Engineer: The target is a DUF2508 domain-containing protein from Clostridia: MKLFQRGKGAEEDIYRRLSFDPDSNTLVEEIAQARQEIEDAYENFQNASDPDLIDCYIYRGNAAWKRYRFLLRQAKMI

The starting binder is this nanobody: EVQLVESGGRLVRTGGSLRLSCAASGFTSSDYLMGWFRQAPGKEREVVAAIVVLIGVEWHADFVKGRFTISRDNAKNTVYLQMNSLKPEDTAVYYCAAADDPPNPLSPEDYDYWGQGTQVTVSS

Structure prediction before any mutation:
């Protein structure tokens, strides 16, 4: 619980733990990618004016958010 | 149980600044969306800004861009709305809201938890 309340600090703790596991490099990359996809989606729908395009970026953002949550759970199991 | 408590609403003059706070408690994780909404008399509740609390990703409505900024302090479990260059049309009750499953951030219907609101009045 406290891990997720600290934002980027929570990711740093995960990255620190995963650095000792050679199988974790892909997971670290996937977490960073999913975070970036959330950020990109919010930036894109903030700049969009067409209703369908706004919805598209909201859906993409929500999908990336679900994937981010899944990846963080996987990281905790390692 | 989840609770949201807004504070900071008051009377300010046109062109003035004000910061609203929303203290959150009772969440079991930090992967939730928080939003600020406002409702003027006789109008529908409308989204002002939203933030994905875990990673700090922000969104702002076009009518407040450049004037209002949402932010967070995860150590205090608090989200803020910094309001600058206030206009009389910004007069409303401001509500803090949260959702723990990814919502449509623009739709008040998708937010599960609401504060009681704080009144902001901007005099001409």

Analyst: All structures and binding outcomes here are computational estimates, and none has been measured.

Engineer: With each chain numbered sequentially, the first trial is Ser30Phe/Asp31Tyr/Pro105Ile. In the binder's CDR1, Ser30 has no stable contact and Asp31 forms a salt bridge with target Arg69. In CDR3, Pro105 rests on target Phe45 and Ile58. What happens?

Analyst: The variant scores below the start, which remains the running best. Its placement on the target is uncertain, so the new contacts are unknown. Tyrosine cannot supply aspartate's negative charge, making the lost salt bridge one plausible cost.

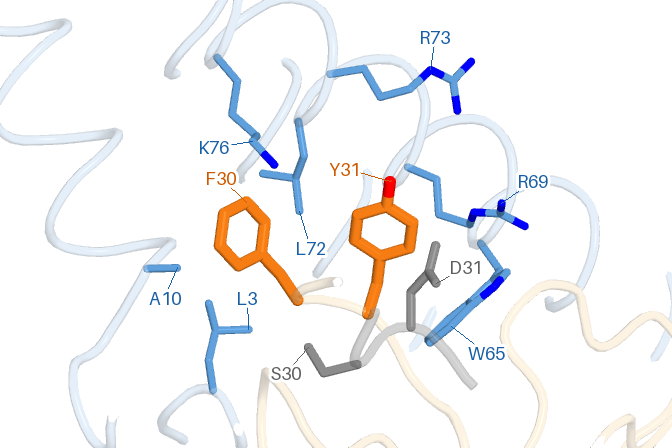
Binder edits Asp31Tyr and Ser30Phe, with old side chains gray and new ones orange, are shown with target Trp65, Arg69 and Leu72 in blue. In every panel, a dashed line is a polar contact in that particular model; the discussion ignores those that don't recur across predictions.

Engineer: What about Ser29Val/Ser30Ile? Neither of these CDR1 serines touches the target consistently.

Analyst: The pair is computed to be unfavorable, and no reliable pose emerges. The contacts don't explain this, though two greasy, branched side chains may suit the loop less well than small polar ones.

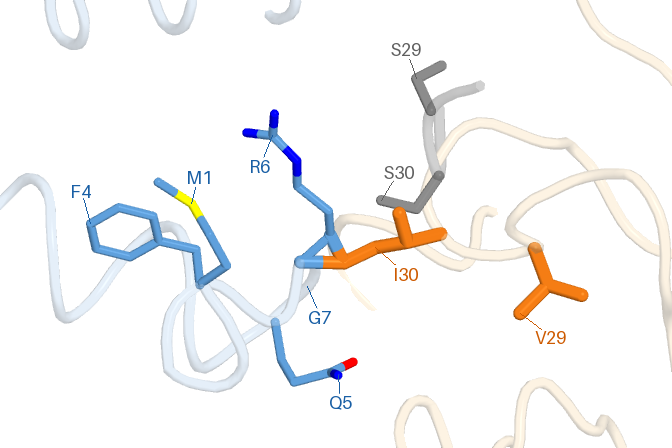
Binder edits Ser29Val and Ser30Ile appear with target Phe4, Gln5 and Arg6.

Engineer: Asp31Pro/Leu33Tyr changes two CDR1 residues, the aspartate paired with target Arg69 and the leucine lying against target Trp65. How does it fare?

Analyst: It scores below the running best, with no dependable placement. Proline removes the charge and restricts the backbone, while tyrosine needs more room than leucine. Either could be responsible.

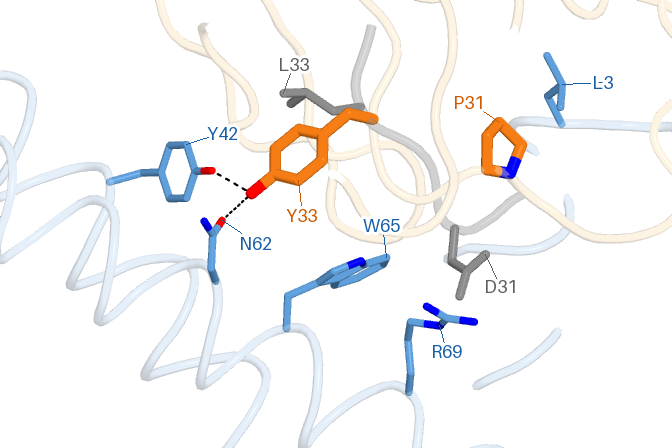
Binder edits Asp31Pro and Leu33Tyr are drawn with target Tyr42, Trp65 and Arg69.

Engineer: Next is Val57Ala/Pro105Phe. Binder Val57, in CDR2, meets target Glu39 and Tyr42, and the proline covers target Phe45 and Ile58.

Analyst: The modelled interface deteriorates sharply, leaving the pose unresolved. Alanine may cover too little of the target helix, and phenylalanine trades a compact, rigid ring for bulk that could reshape CDR3.

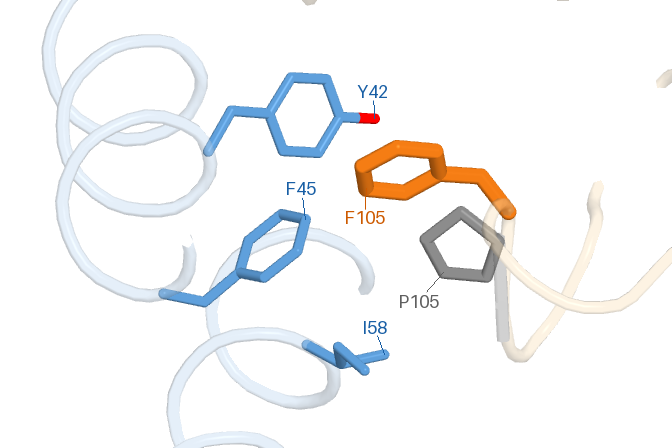
Binder edit Pro105Phe is shown with target Tyr42, Phe45 and Ile58.

Engineer: Leu33Phe/Asn104Phe puts aromatic rings where the CDR1 leucine touches target Trp65 and the CDR3 asparagine touches target Ile58. What is predicted?

Analyst: The combination is predicted to be damaging. No trustworthy contacts can be read from it. Hydrophobic partners do not guarantee space for a ring, so crowding is a possible cause.

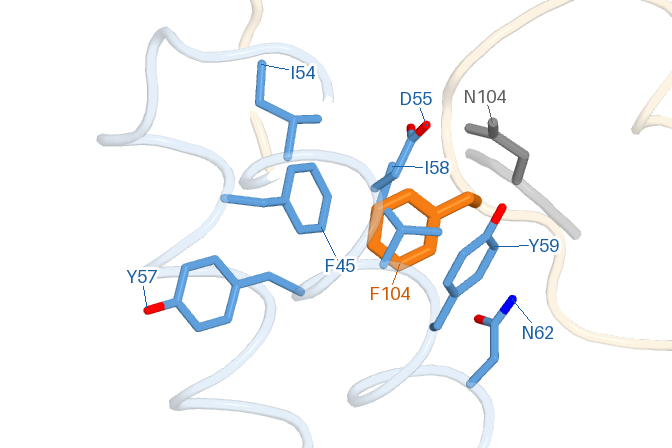
Binder edit Asn104Phe is laid onto the earlier design's pose, with target Ile54, Asp55 and Ile58.

Engineer: And Leu54Met/Val57Leu/Pro105Tyr? In CDR2, binder Leu54 leans on target Tyr68 and binder Val57 on target Glu39 and Tyr42. The proline again sits on target Phe45 and Ile58.

Analyst: This scores far below the running best and has no clear pose. The CDR2 edits keep their hydrophobic character but alter shape. Tyrosine for proline is the most drastic chemically, although its effect cannot be separated from theirs.

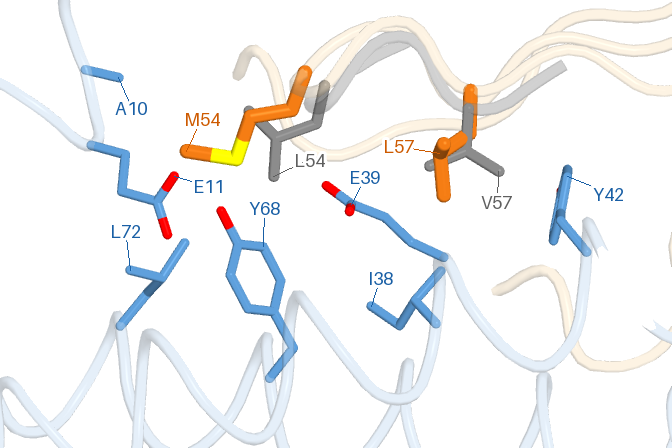
Binder edits Leu54Met and Val57Leu appear with target Glu39, Tyr42 and Tyr68.

Engineer: Consider Phe27Thr/Tyr32Asp/Glu58Ala. In the binder's CDR1, Phe27 has no lasting contact and Tyr32 grazes target Trp65. In its CDR2, Glu58 just reaches target Tyr42 and Gln46.

Analyst: The modelled interface improves, and all three edits enter the running best. Binder Asp32 now lies against target Trp65, while the threonine still has no steady partner and the alanine stays peripheral. Elsewhere, binder Asn77 meets target Phe4, and binder Pro102 gains a backbone hydrogen bond to target Asn62. Smaller side chains may let the loops settle differently, but no single edit can take the credit.

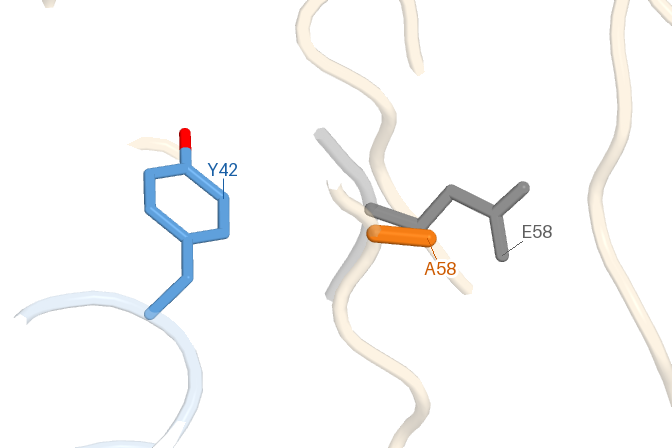
Binder edit Glu58Ala is shown with target Tyr42.

Engineer: On that design comes Leu33Tyr/Ile55Leu/Pro102Leu. The leucine now only brushes target Tyr42, and the CDR2 isoleucine fits against target Arg35, Ile38 and Tyr68. The CDR3 proline contacts target Asn62, Trp65 and Lys66.

Analyst: These edits are computed to be strongly unfavorable, and the binder cannot be placed reliably. Losing the proline may loosen the backbone that bonds to target Asn62, though all three loops change at once.

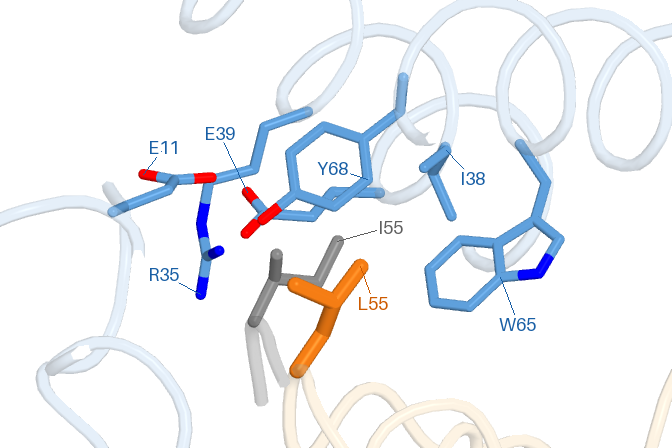
Binder edit Ile55Leu is drawn with target Arg35, Ile38 and Tyr68.

Engineer: How about Leu33Ile/Leu54Met/Pro105Ala? The first leucine skims target Tyr42, the second rests on target Trp65 and Tyr68, and the proline meets target Phe45 and Ile58.

Analyst: It scores far below the running best, without a convincing pose. Every replacement is nonpolar, which suggests that shape and backbone stiffness matter here beyond hydrophobicity.

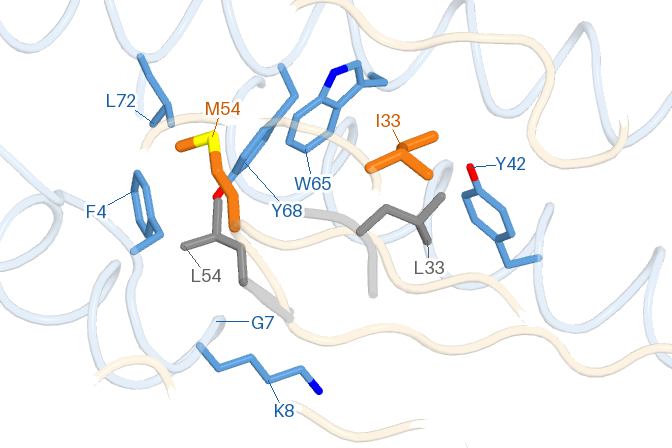
Binder edits Leu33Ile and Leu54Met appear with target Tyr42, Trp65 and Tyr68.

Engineer: Val52Leu/Ile55Val/Pro105Phe alters that same proline and two CDR2 residues. Binder Val52 touches target Tyr42 and Trp65, and binder Ile55 touches target Arg35, Ile38 and Tyr68. What follows?

Analyst: The set is predicted to be very damaging, and its contacts remain uncertain. Leucine might crowd the two target rings, valine might fall short of its partners, or CDR3 might lose its shape.

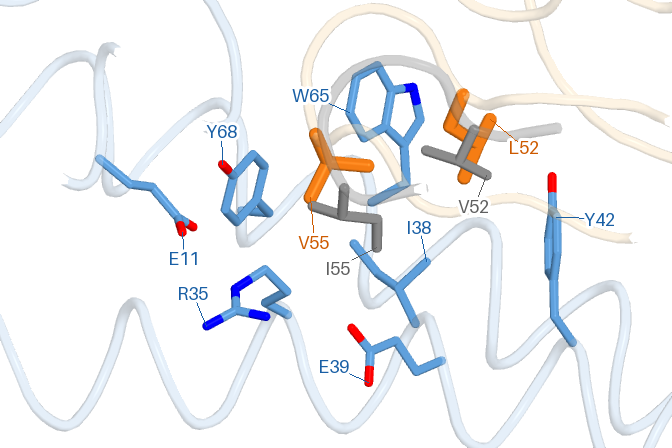
Binder edits Val52Leu and Ile55Val are shown with target Ile38, Tyr42, Trp65 and Tyr68.

Engineer: Gly26Lys/Ala58Leu changes a CDR1 glycine with no regular contact and the alanine at the fringe of target Tyr42 and Gln46. How does that compare?

Analyst: The modelled interface deteriorates greatly. The lysine finds no steady partner, and the leucine remains marginal. Binder Lys65 gains contact with target Gln46, while binder Asn77 loses target Phe4. These small changes don't account for so large a drop.

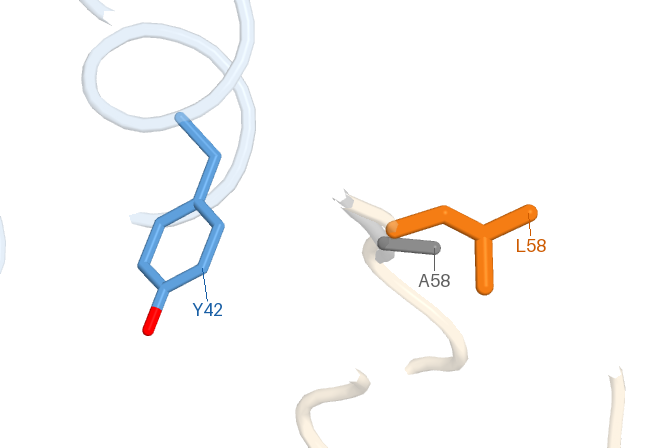
Binder edit Ala58Leu is drawn with target Tyr42.

Engineer: Gly26Glu/Asp32Ser/Val57Ile replaces that glycine, the aspartate on target Trp65, and the valine on target Glu39 and Tyr42. What is the result?

Analyst: It scores far below the running best. The glutamate grazes target Lys2, the serine keeps only a light touch on target Trp65, and the isoleucine retains valine's partners. Both variants replacing binder Gly26 fare badly, so its backbone freedom may matter, though neither isolates it.

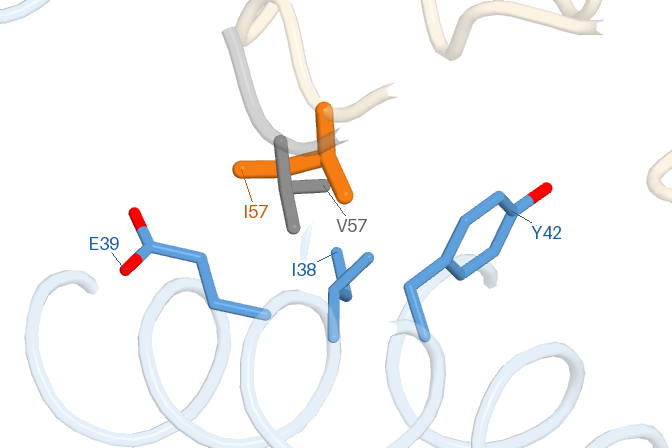
Binder edit Val57Ile appears with target Ile38, Glu39 and Tyr42.

Engineer: Then Ser30Asp/Asp32Tyr moves a negative charge along CDR1. The serine has no stable contact, and the outgoing aspartate lies against target Trp65.

Analyst: This is predicted to be advantageous and becomes the running best. Binder Asp30 has no steady partner, and the restored tyrosine only skims target Trp65. However, binder Asp31 gains a hydrogen bond to target Trp65, and binder Asp31 and Asp100 both gain backbone hydrogen bonds to target Arg69. Binder Asp101 loses its salt bridge to that arginine. The benefit therefore seems indirect, through a rearranged polar network.

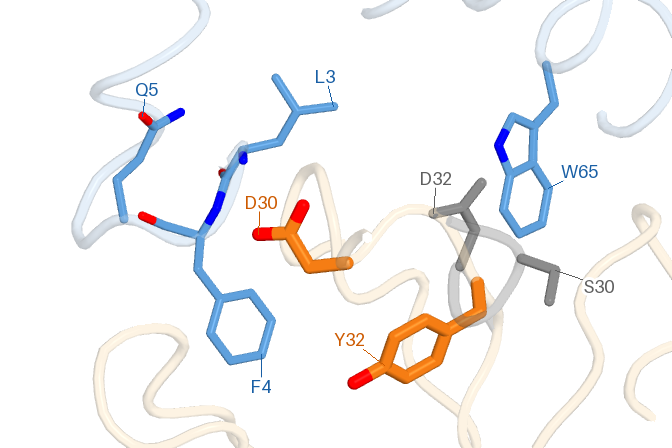
Binder edits Ser30Asp and Asp32Tyr are shown with target Phe4 and Trp65, the old binder laid onto the new pose.

Engineer: From there, Asp30Ser/Leu106Ile removes the unpartnered aspartate and changes a CDR3 leucine that rests on target Phe45 and Ile58. How does it do?

Analyst: It is computed to be highly unfavorable, with no credible pose. Earlier designs sit on the target with binder Ser30, so suspicion falls on isoleucine, whose branch near the backbone may fit poorly. That edit is not tested alone, however.

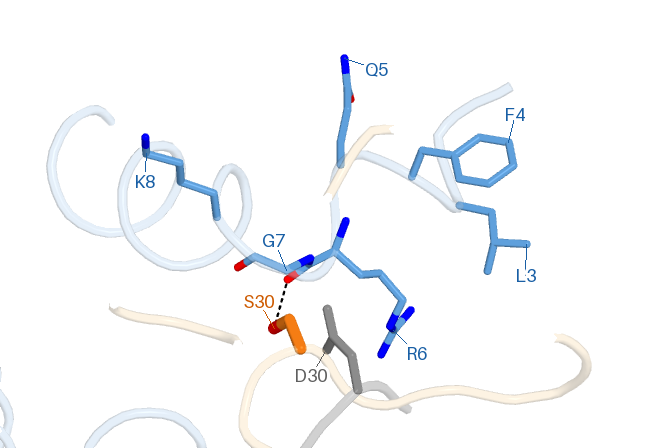
Binder edit Asp30Ser is drawn with target Phe4, Gln5 and Arg6.

Engineer: Asp100Gln/Asp101Gln neutralizes two CDR3 residues. The first has a backbone hydrogen bond to target Arg69, the second a salt bridge with target Lys66.

Analyst: The variant falls far below the running best, and its placement is unclear. Glutamine can form hydrogen bonds but not salt bridges, so the loop probably complements this basic patch less well.

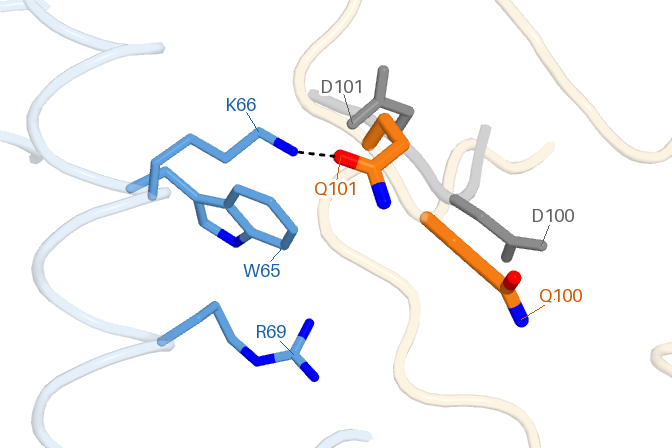
Binder edits Asp100Gln and Asp101Gln appear with target Trp65, Lys66 and Arg69.

Engineer: What of Asp30Gly/Asp31Ser/Trp59Asn? Binder Asp30 has no fixed partner, while binder Asp31 bonds to target Trp65 and Arg69. The CDR2 tryptophan spans target Tyr42, Phe45 and Gln46.

Analyst: The modelled interface deteriorates severely, and new contacts cannot be assigned. Asparagine offers much less surface than tryptophan, and CDR1 loses two charges, so both packing and electrostatic attraction may suffer.

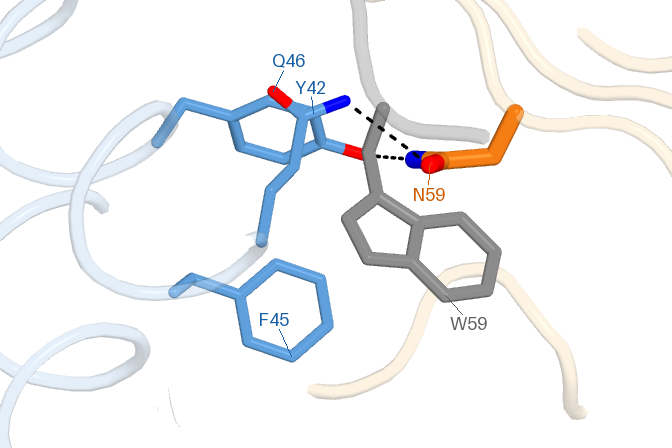
Binder edit Trp59Asn is shown with target Tyr42, Phe45 and Gln46.

Engineer: Asp30Ile/Ala58Tyr/Asp101Leu replaces the unpartnered aspartate, the alanine bordering target Tyr42 and Gln46, and the aspartate paired with target Lys66. Where does it land?

Analyst: It is predicted to be heavily damaging and yields no reliable pose. Leucine cannot pair with lysine's charge, and tyrosine may be too bulky at the rim, but their shares are unknown.

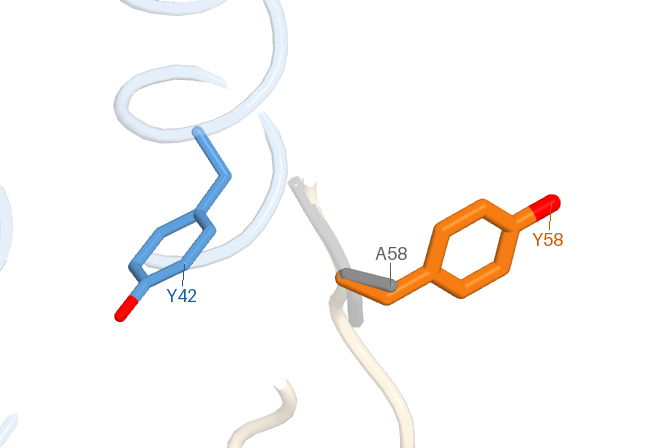
Binder edit Ala58Tyr is laid onto the earlier design's pose, with target Tyr42.

Engineer: And Thr27Phe/Ile55Val/Pro105Phe? The threonine has no consistent contact, the isoleucine meets target Arg35, Ile38 and Tyr68, and the proline meets target Phe45 and Ile58.

Analyst: This scores far below the running best, and the binder shifts. Binder Phe27 has no steady partner, the valine touches target Ile38 and Glu39, and binder Phe105 lies on target Tyr42 and Phe45. Binder Val57 picks up target Glu43, but binder Trp59 loses target Tyr42, binder His60 loses its backbone hydrogen bond to target Gln46, and binder Pro102 loses target Arg69. The new packing appears to come at the expense of the surrounding fit.

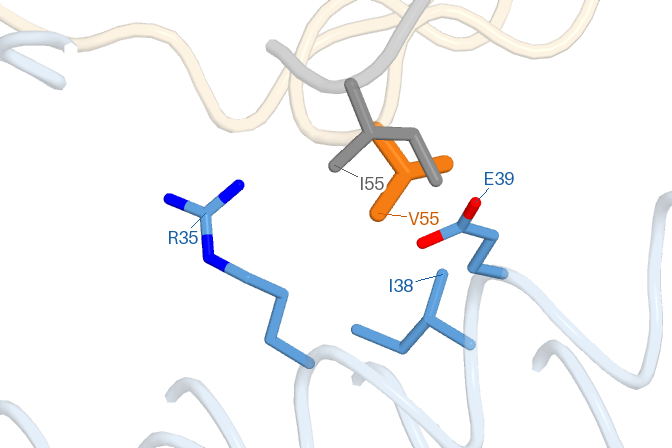
Binder edit Ile55Val is drawn with target Arg35, Ile38 and Glu39, the old binder laid onto the new pose.

Engineer: Which design is best overall?

Analyst: The one carrying Phe27Thr/Ser30Asp/Glu58Ala, with binder Tyr32 restored. It scores far above the start, and its predicted interface is moderately confident. Its sequence is: EVQLVESGGRLVRTGGSLRLSCAASGTTSDDYLMGWFRQAPGKEREVVAAIVVLIGVAWHADFVKGRFTISRDNAKNTVYLQMNSLKPEDTAVYYCAAADDPPNPLSPEDYDYWGQGTQVTVSS

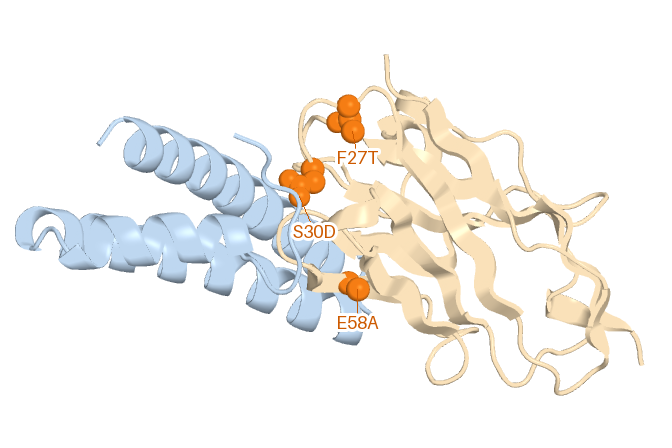
The whole final complex shows the target in pale blue and the binder in pale orange, with side chains that differ from the start as orange spheres.

Engineer: What does this target want from a binder?

Analyst: The predictions favor closely fitted hydrophobic side chains along its helices. In the binder's CDR2, aliphatic Val52, Leu54, Ile55 and Val57 and the broad ring of Trp59 cover target Ile38, Tyr42, Phe45, Trp65 and Tyr68, helped by Leu33 in CDR1. In its CDR3, compact Pro105 and Leu106 cover target Phe45 and Ile58, while the backbones of binder Pro102 and Pro103 bond to target Asn62.

They also favor acidic residues opposite the basic patch, with binder Asp31 facing target Arg69 and binder Asp101 facing target Lys66. The predicted gains come from peripheral edits that leave this core in place. Variants that enlarge, trim or rebranch the core side chains, replace the prolines or remove those charges all score lower, as do those replacing binder Gly26 or putting a bulky hydrophobe at binder position 58. These are the changes to avoid, although the evidence rests on combinations of edits and is less certain for any one residue.